Mutating a nanobody against a Bacillota replicase

The target, a Bacillota replicase or possibly one domain of it, has the sequence: MGMDIYVGARGSGKTATLIKKSAETGAYILVATKFQAHAVYKQAKEMEYDIPFPLTVSEFFTRDKYFDNSYMKDHGLLIDELRSVLDIAFCGIPIHGATLNLDSLTDIKYLNPDERVSAVDESEQE

The starting nanobody has the sequence: QVQLVESGGGLVQAEGSLRLSCLVSGDIFSFELMGWYRQAPGKQREFVARIYSDGELEYADSVRGRFTISKDNSKKTLYLQMGSLQPEDTAVYYCRLDSFGVYWGQGTQVTVSS

Predicted complex (target, then binder):
Amino acid sequence: MGMDIYVGARGSGKTATLIKKSAETGAYILVATKFQAHAVYKQAKEMEYDIPFPLTVSEFFTRDKYFDNSYMKDHGLLIDELRSVLDIAFCGIPIHGATLNLDSLTDIKYLNPDERVSAVDESEQE
Amino acid sequence: QVQLVESGGGLVQAEGSLRLSCLVSGDIFSFELMGWYRQAPGKQREFVARIYSDGELEYADSVRGRFTISKDNSKKTLYLQMGSLQPEDTAVYYCRLDSFGVYWGQGTQVTVSS
């Protein structure tokens, strides 16, 4: 099964989209810090969605999930602020690039029609 | 497998008190969130009280000042001390645990007669 990628500017509803999906699926939202975990949970309560309390990168990797991750395997994960999660996971080492195999994705979803206009503007520079 | 078992429910007169317990069994490594919810007949389940991993407590407005949530980590038990009970508090009370999974108990009935 592929992965959805949600793309949008700050304030475009990226976190709200993950909160809705978390409530629908039971998937945990993974975040970089405990402050973000509380902020996401507060936002979920304001939206009247019941979600699992979000996990931090540190909490996720310090748990021995080798022997029993049945809930996580059944429900999956959502990652909020992917760059921030990666920065914590790699101890702040700069990440200069990445690739994605489109066959491993279900969809790339733009969370504001105006974001697609920005991508077209880049192509017009040819 | 994680299991939660509530106890302490029952029938009580208005203005009375009850103490609910929730025993957590199974392999538990940490608690991110523990709490109590309730569901009255014909209504949606609603939040009552919760404890965050840092010890911060939160209460629904309808129970603030009357209910007290607490826990005993050594006994793996969550408590809800309910005071000044009113008929509107009648519901099935459920324990919730977030610990690398979201787990619910089977519920314990609390009935408050007028």
């Amino acid at each position: 099964m592929g992965m959805d990628i949600y793309v949008g500017a700050r304030g475009s509803g990226k976190t709200a989209t993950l909160i809705k999906k978390s409530a629908e699926t039971g998937a945990y939202i993974l975040v970089a810090t405990k402050f973000q975990a509380h902020a996401v949970y507060k936002q979920a309560k304001e939206m009247e969605y019941d979600i699992p309390f979000p996990l931090t990168v540190s909490e996720f990797f310090t748990r021995d999930k080798y022997f029993d991750n049945s809930y996580m395997k059944d429900h999956g994960l959502l990652i909020d602020e992917l760059r921030s999660v990666l920065d914590i996971a790699f101890c702040g080492i700069p990440i200069h690039g990445a690739t994605l195999n489109l066959d491993s994705l279900t969809d790339i979803k733009y969370l504001n029609p105006d974001e697609r206009v920005s991508a077209v503007d880049e192509s017009e520079q040819e | 497998q994680v299991q939660l078992v509530e106890s302490g429910g029952g029938l009580v007169q208005a203005e009375g008190s009850l103490r609910l317990s929730c025993l957590v069994s199974g392999d538990i490594f940490s608690f991110e969130l523990m709490g109590w919810y309730r569901q009255a007949p014909g209504k949606q389940r609603e939040f009552v009280a919760r404890i965050y991993s840092d010890g911060e407590l939160e209460y629904a407005d309808s129970v603030r000042g009357r209910f007290t949530i607490s826990k005993d980590n050594s006994k793996k038990t969550l408590y809800l001390q309910m005071g000044s009970l009113q008929p509107e508090d009648t519901a099935v009370y459920y324990c919730r645990l977030d610990s690398f999974g979201v787990y619910w108990g089977q519920g314990t009935q609390v009935t408050v007669s007028s």

Numbering is sequential along each chain, with no antibody scheme applied. The site combines a hydrophobic stretch of the target (P52, F53, L55) with its tyrosines Y28, Y41 and Y71 and charged residues such as K45, D50 and E59. The nanobody's L33 and Y52 lie against target Y41 and F53, while its CDR3 loop supplies a salt bridge from R96 to target D50 and a broad packing surface at F100. All structures and outcomes here come from prediction, and real binding may differ.

Each mutant is built on and compared with the working design, the best so far. Residues belong to the nanobody unless marked as the target's.

The first mutant changes S to E at position 53, in CDR2, and predicted affinity is essentially unchanged. Serine only grazes target K34, and glutamate, despite its complementary charge, does no more. The mutation is set aside.

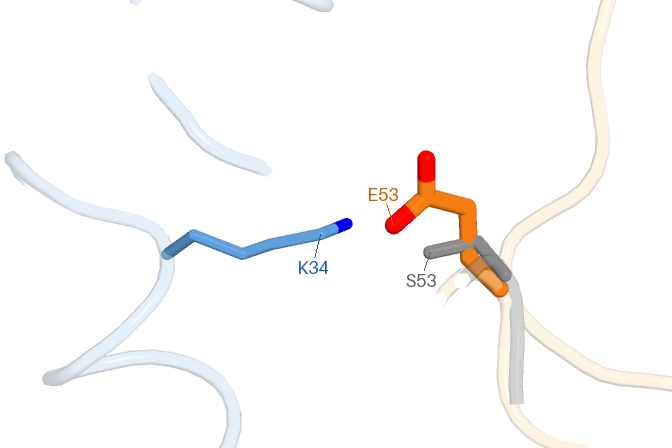
S to E at position 53 near target K34, with the old side chain gray, the new one orange and target residues blue. The close-ups each come from a single predicted structure, whose polar contacts are dashed; the text goes by what most predictions agree on, which may be fewer bonds.

Changing G to A at position 26, in CDR1, is predicted to boost binding. Neither residue touches the target steadily, but nearby I28 now packs against target D64. Alanine allows fewer backbone conformations than glycine, so it may help indirectly by settling the loop. This mutant becomes the working design.

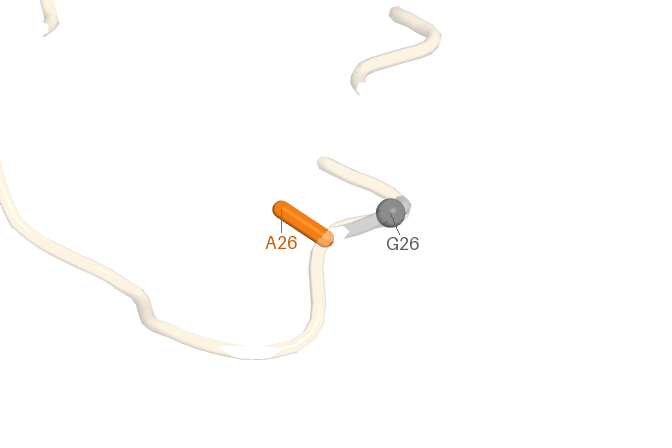
G to A at position 26, with no target residue close enough to draw.

With L to Y at position 33 in CDR1 and V to W at position 102 in CDR3, predicted affinity decreases sharply. Y33 gives up leucine's packing on target Y41 and hydrogen-bonds to target E59 and the backbone of target P54. W102 extends valine's contacts with target P52 and Y71 to target D50 and I51. However, the whole nanobody shifts, and E32 loses its hold on target Y28 and F53. One or both larger rings may not fit the original pose, and neither is kept.

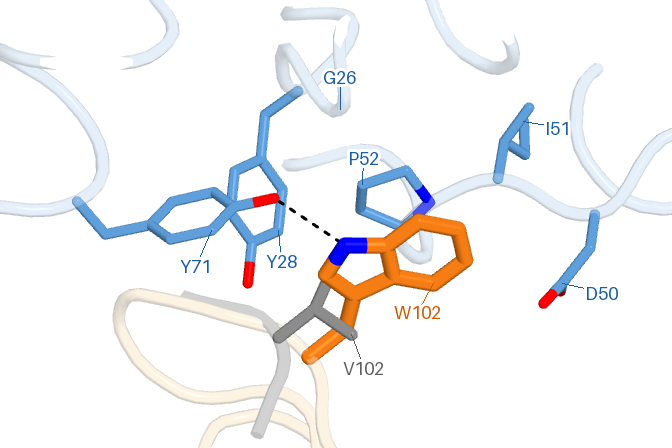
V to W at position 102 among target Y28, D50, I51, P52 and Y71.

The next mutant, S to N at position 99 and F to D at position 100, is predicted to impair binding severely. No reliable complex emerges. S99 only brushes the target, whereas F100 packs against target L55, E59, R63, F67 and M72. Trading that ring for a small charged group is the likelier cause, though the two mutations are not separated.

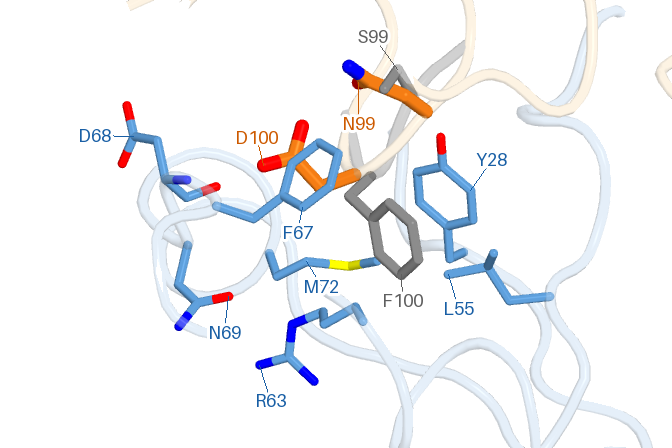
S to N at position 99 and F to D at position 100, overlaid on the working design's pose near target Y28, L55, R63 and F67.

Replacing D with E at position 98, in CDR3, is predicted to diminish binding greatly. Aspartate hydrogen-bonds to the backbone of target F53, but with glutamate the nanobody cannot be placed with confidence. The charge is the same and the side chain just one carbon longer, which suggests that this bond needs an exact reach.

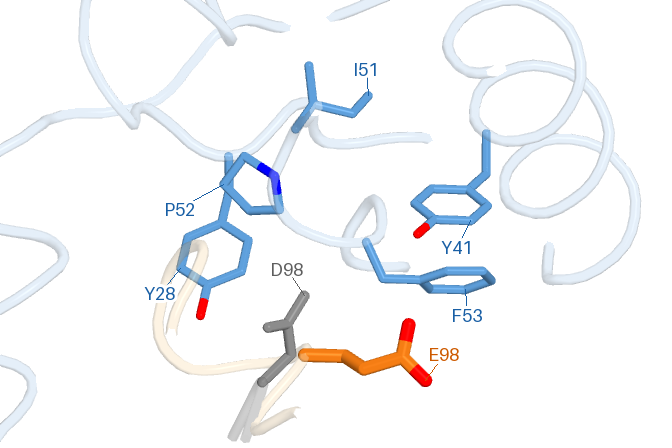
D to E at position 98 near target Y28, I51, P52 and F53.

Combining D to K at position 98 with F to V at position 100 is also predicted to impair binding severely. Again the pose is uncertain. Lysine cannot accept a hydrogen bond as aspartate does, and valine covers much less surface than phenylalanine, so either mutation could be responsible.

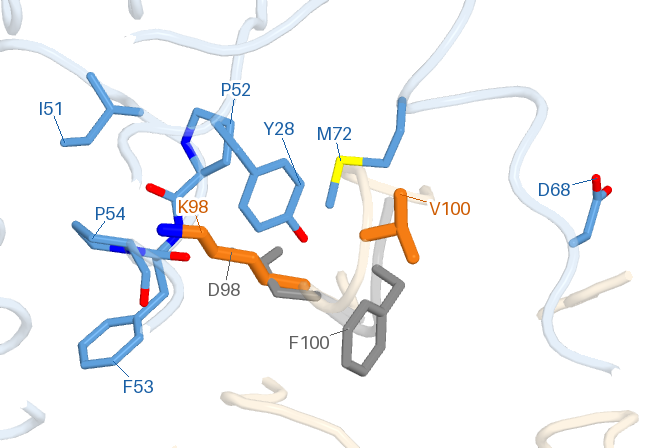
D to K at position 98 and F to V at position 100, overlaid on the working design's pose near target Y28, P52, F53 and M72.

For E to F at position 32, in CDR1, predicted affinity decreases steeply. Glutamate packs on target F53 and L55 and hydrogen-bonds to target Y28, while the mutant has no dependable pose. Phenylalanine might seem suited to such neighbors, but it is bulky and lacks the polar group that this spot may need.

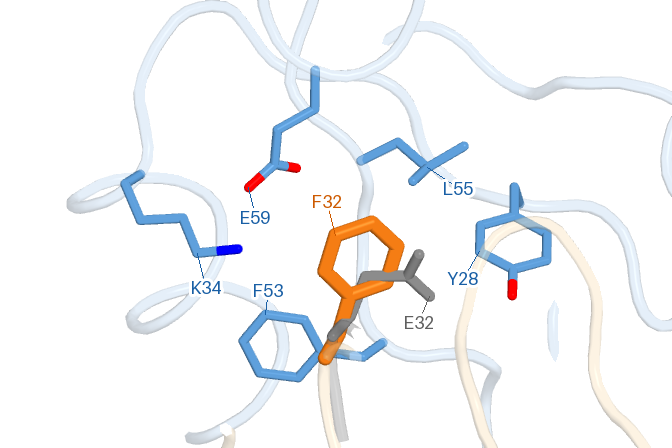
E to F at position 32 near target Y28, F53, L55 and E59.

Pairing E to H at position 32 with S to E at position 53 is predicted to improve binding. Histidine, a smaller and polar ring, keeps the packing on target F53 but gives up target Y28 and L55. E53 now forms a salt bridge with target K34, although it also lies near the like-charged target E59. Since the mutation at 53 did little alone, the gain probably depends on histidine, perhaps because removing one acid makes another easier to accommodate. Both mutations enter the working design.

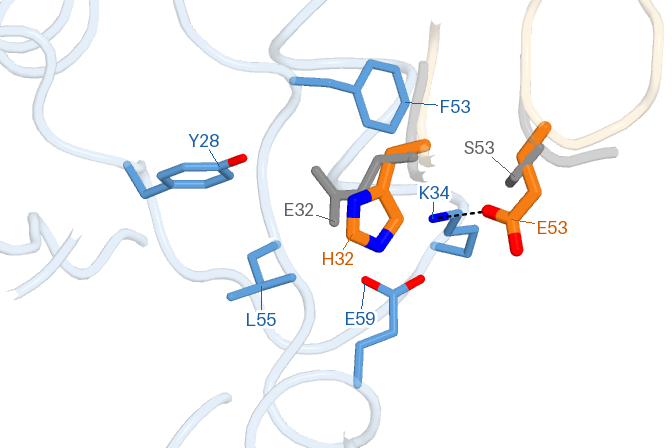
E to H at position 32 and S to E at position 53 near target K34, F53 and E59.

A large decrease in predicted affinity follows from Y to F at position 52, in CDR2, together with F to K at position 100. F52 still packs on target Y41 and F53 but lacks the hydroxyl that bonded to target K45. K100 reaches the backbone of target E59, F60 and T62, abandoning target L55, R63 and F67 and a backbone bond to target Y28. The new polar bonds seem a poor exchange for aromatic packing, though the mutation at 52 may contribute.

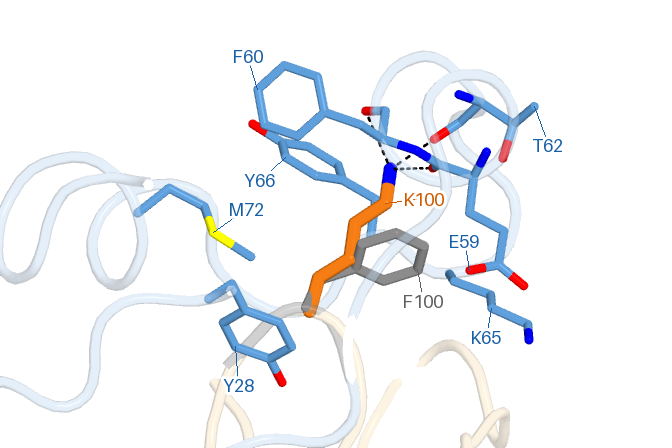
F to K at position 100 near target Y28, E59, F60, T62 and M72.

Changing H to P at position 32 and V to I at position 102 is predicted to diminish binding substantially. Isoleucine touches target P52 and Y71 just as valine does, but proline loses histidine's contact with target F53. That loss, along with proline's constraint on the CDR1 backbone, is the more plausible explanation.

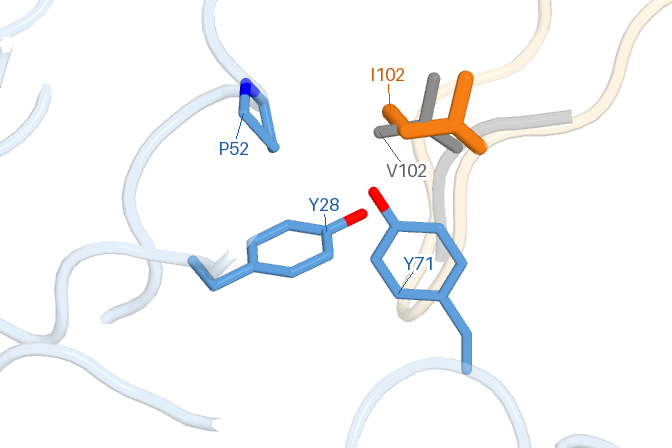
V to I at position 102 beside target Y28, P52 and Y71.

Predicted affinity increases with Y to I at position 52 and S to A at position 99. Isoleucine preserves the packing on target Y41 and F53 without bonding to target K45, so that bond appears dispensable. Alanine, like serine, only skims target Y28 and F67. Elsewhere, H32 hydrogen-bonds to target E59 and framework residue Y37 to target D50, although both bonds also appeared in the lysine mutant at 100 and cannot alone explain the gain. The pair joins the working design, with the credit undivided.

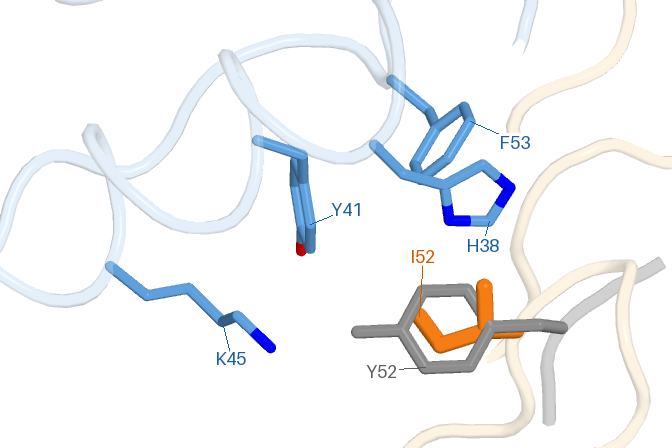
Y to I at position 52 near target H38, Y41, K45 and F53.

The mutant with D to A at position 27, in CDR1, and V to W at position 102 is predicted to impair binding markedly. A27 still packs on target Y66 but loses a backbone hydrogen bond to it. Tryptophan again spreads onto target D50 and I51, and R96 loses its bond to the backbone of target I51. Crowding of the arginine is a reasonable inference, though tryptophan is not tested alone.

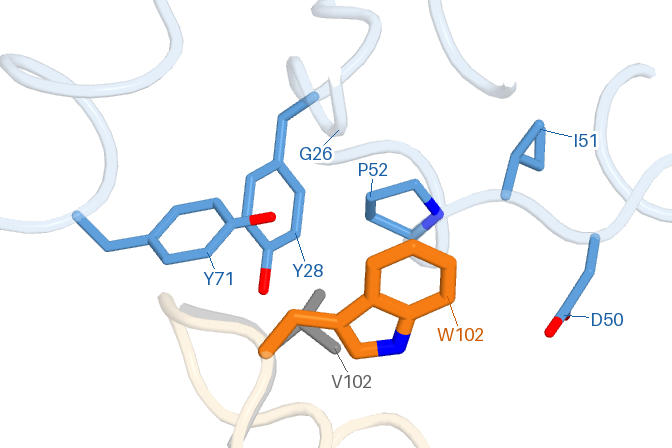
V to W at position 102 near target D50, I51, P52 and Y71.

Introducing S to W at position 30, in CDR1, and D to Y at position 98 is predicted to diminish binding drastically. No credible pose remains. Serine only grazes target F67, and tryptophan may not fit there, but losing aspartate's bond to target F53 could suffice, given the result with glutamate.

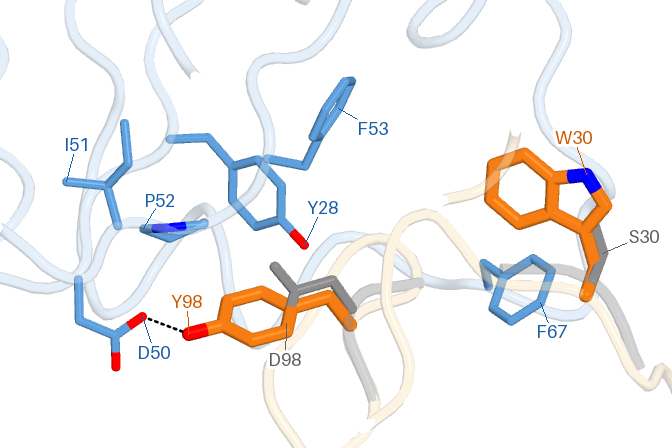
S to W at position 30 and D to Y at position 98 near target Y28, P52, F53 and F67.

Reverting A to G at position 26 leaves predicted affinity about level. Alanine by now packs on target Y66. Glycine mostly loses that contact, but V2 picks it up, which may compensate. A mutation's value can thus depend on its background, and the working design retains alanine.

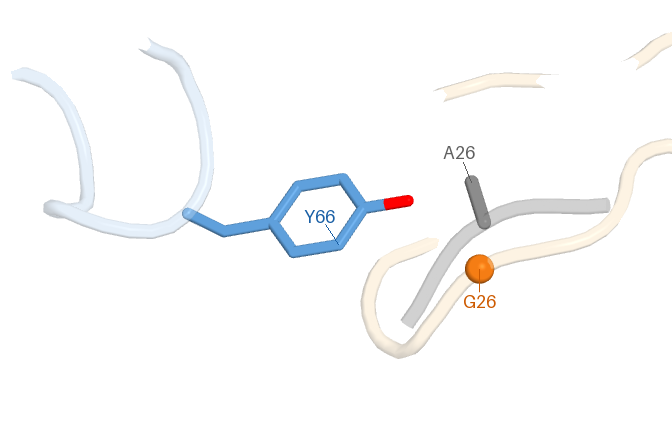
A to G at position 26 beside target Y66.

With S to R at position 30 and R to K at position 96, predicted affinity decreases greatly. R30 gains a salt bridge with target D64 and packs on target F67. K96, however, hardly reaches target D50, losing both arginine's salt bridge and its bond to the backbone of target I51. Charge alone seems no substitute for arginine's long, forked side chain, although R30 may share responsibility.

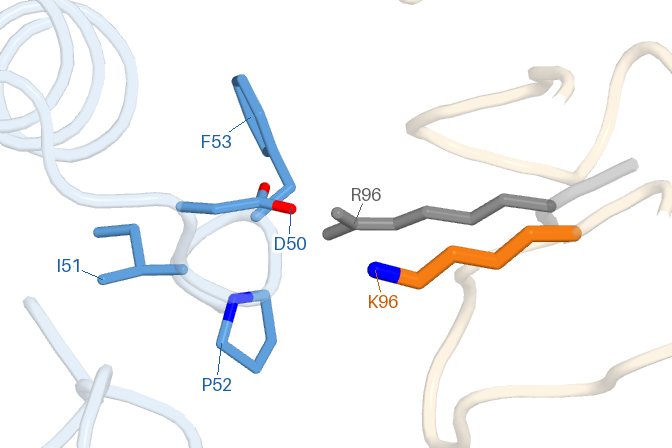
R to K at position 96 near target D50, I51, P52 and F53.

Changing L to R at position 33 is predicted to impair binding severely. Arginine keeps contact with target Y41 and bonds to target D50 and the backbone of target I51, but it leaves target F53, and D27 and I28 lose their packing on target Y66. R96 already serves those same polar partners, so the mutation appears to sacrifice hydrophobic packing for a redundant charge.

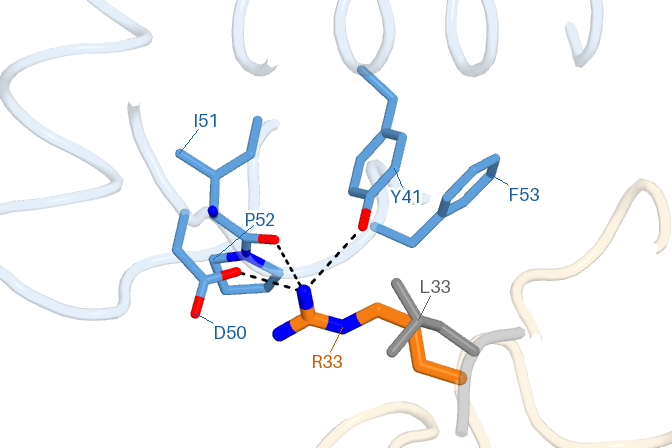
L to R at position 33 near target Y41, D50, I51 and F53.

The best design overall is the working design carrying A26, H32, I52, E53 and A99. Its modelled interface is confident, and its predicted affinity is far higher than at the start.

Its sequence is: QVQLVESGGGLVQAEGSLRLSCLVSADIFSFHLMGWYRQAPGKQREFVARIIEDGELEYADSVRGRFTISKDNSKKTLYLQMGSLQPEDTAVYYCRLDAFGVYWGQGTQVTVSS

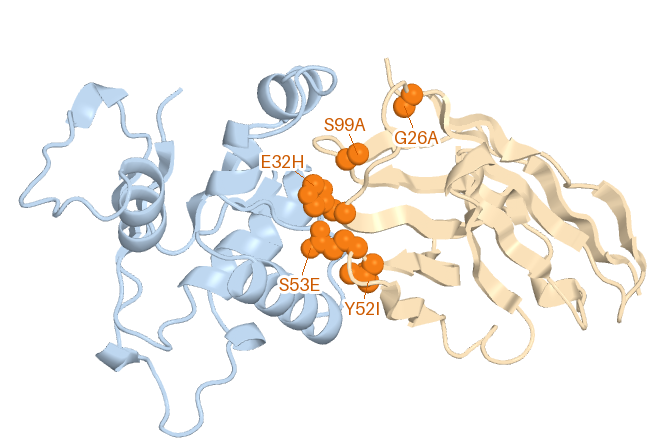
The final complex, with the target pale blue, the nanobody pale orange and the mutated side chains as orange spheres.

For this target, the predictions favor moderately sized hydrophobic side chains, L33 and I52, against target Y41 and F53. Beside them they favor a small polar ring, H32, between target F53 and E59, accompanied by E53 at target K34. In CDR3 they favor the original residues: arginine at 96 for target D50, the short aspartate at 98 for the backbone of target F53, an aromatic ring at 100 over target L55 and F67, and a compact valine at 102 on target P52 and Y71. The evidence is most direct at 32, 33 and 98, where single mutations were tested. The predictions disfavor lengthening D98, placing phenylalanine at 32, putting charges at 33 or 100, and adding bulk that wins new contacts by disturbing established ones.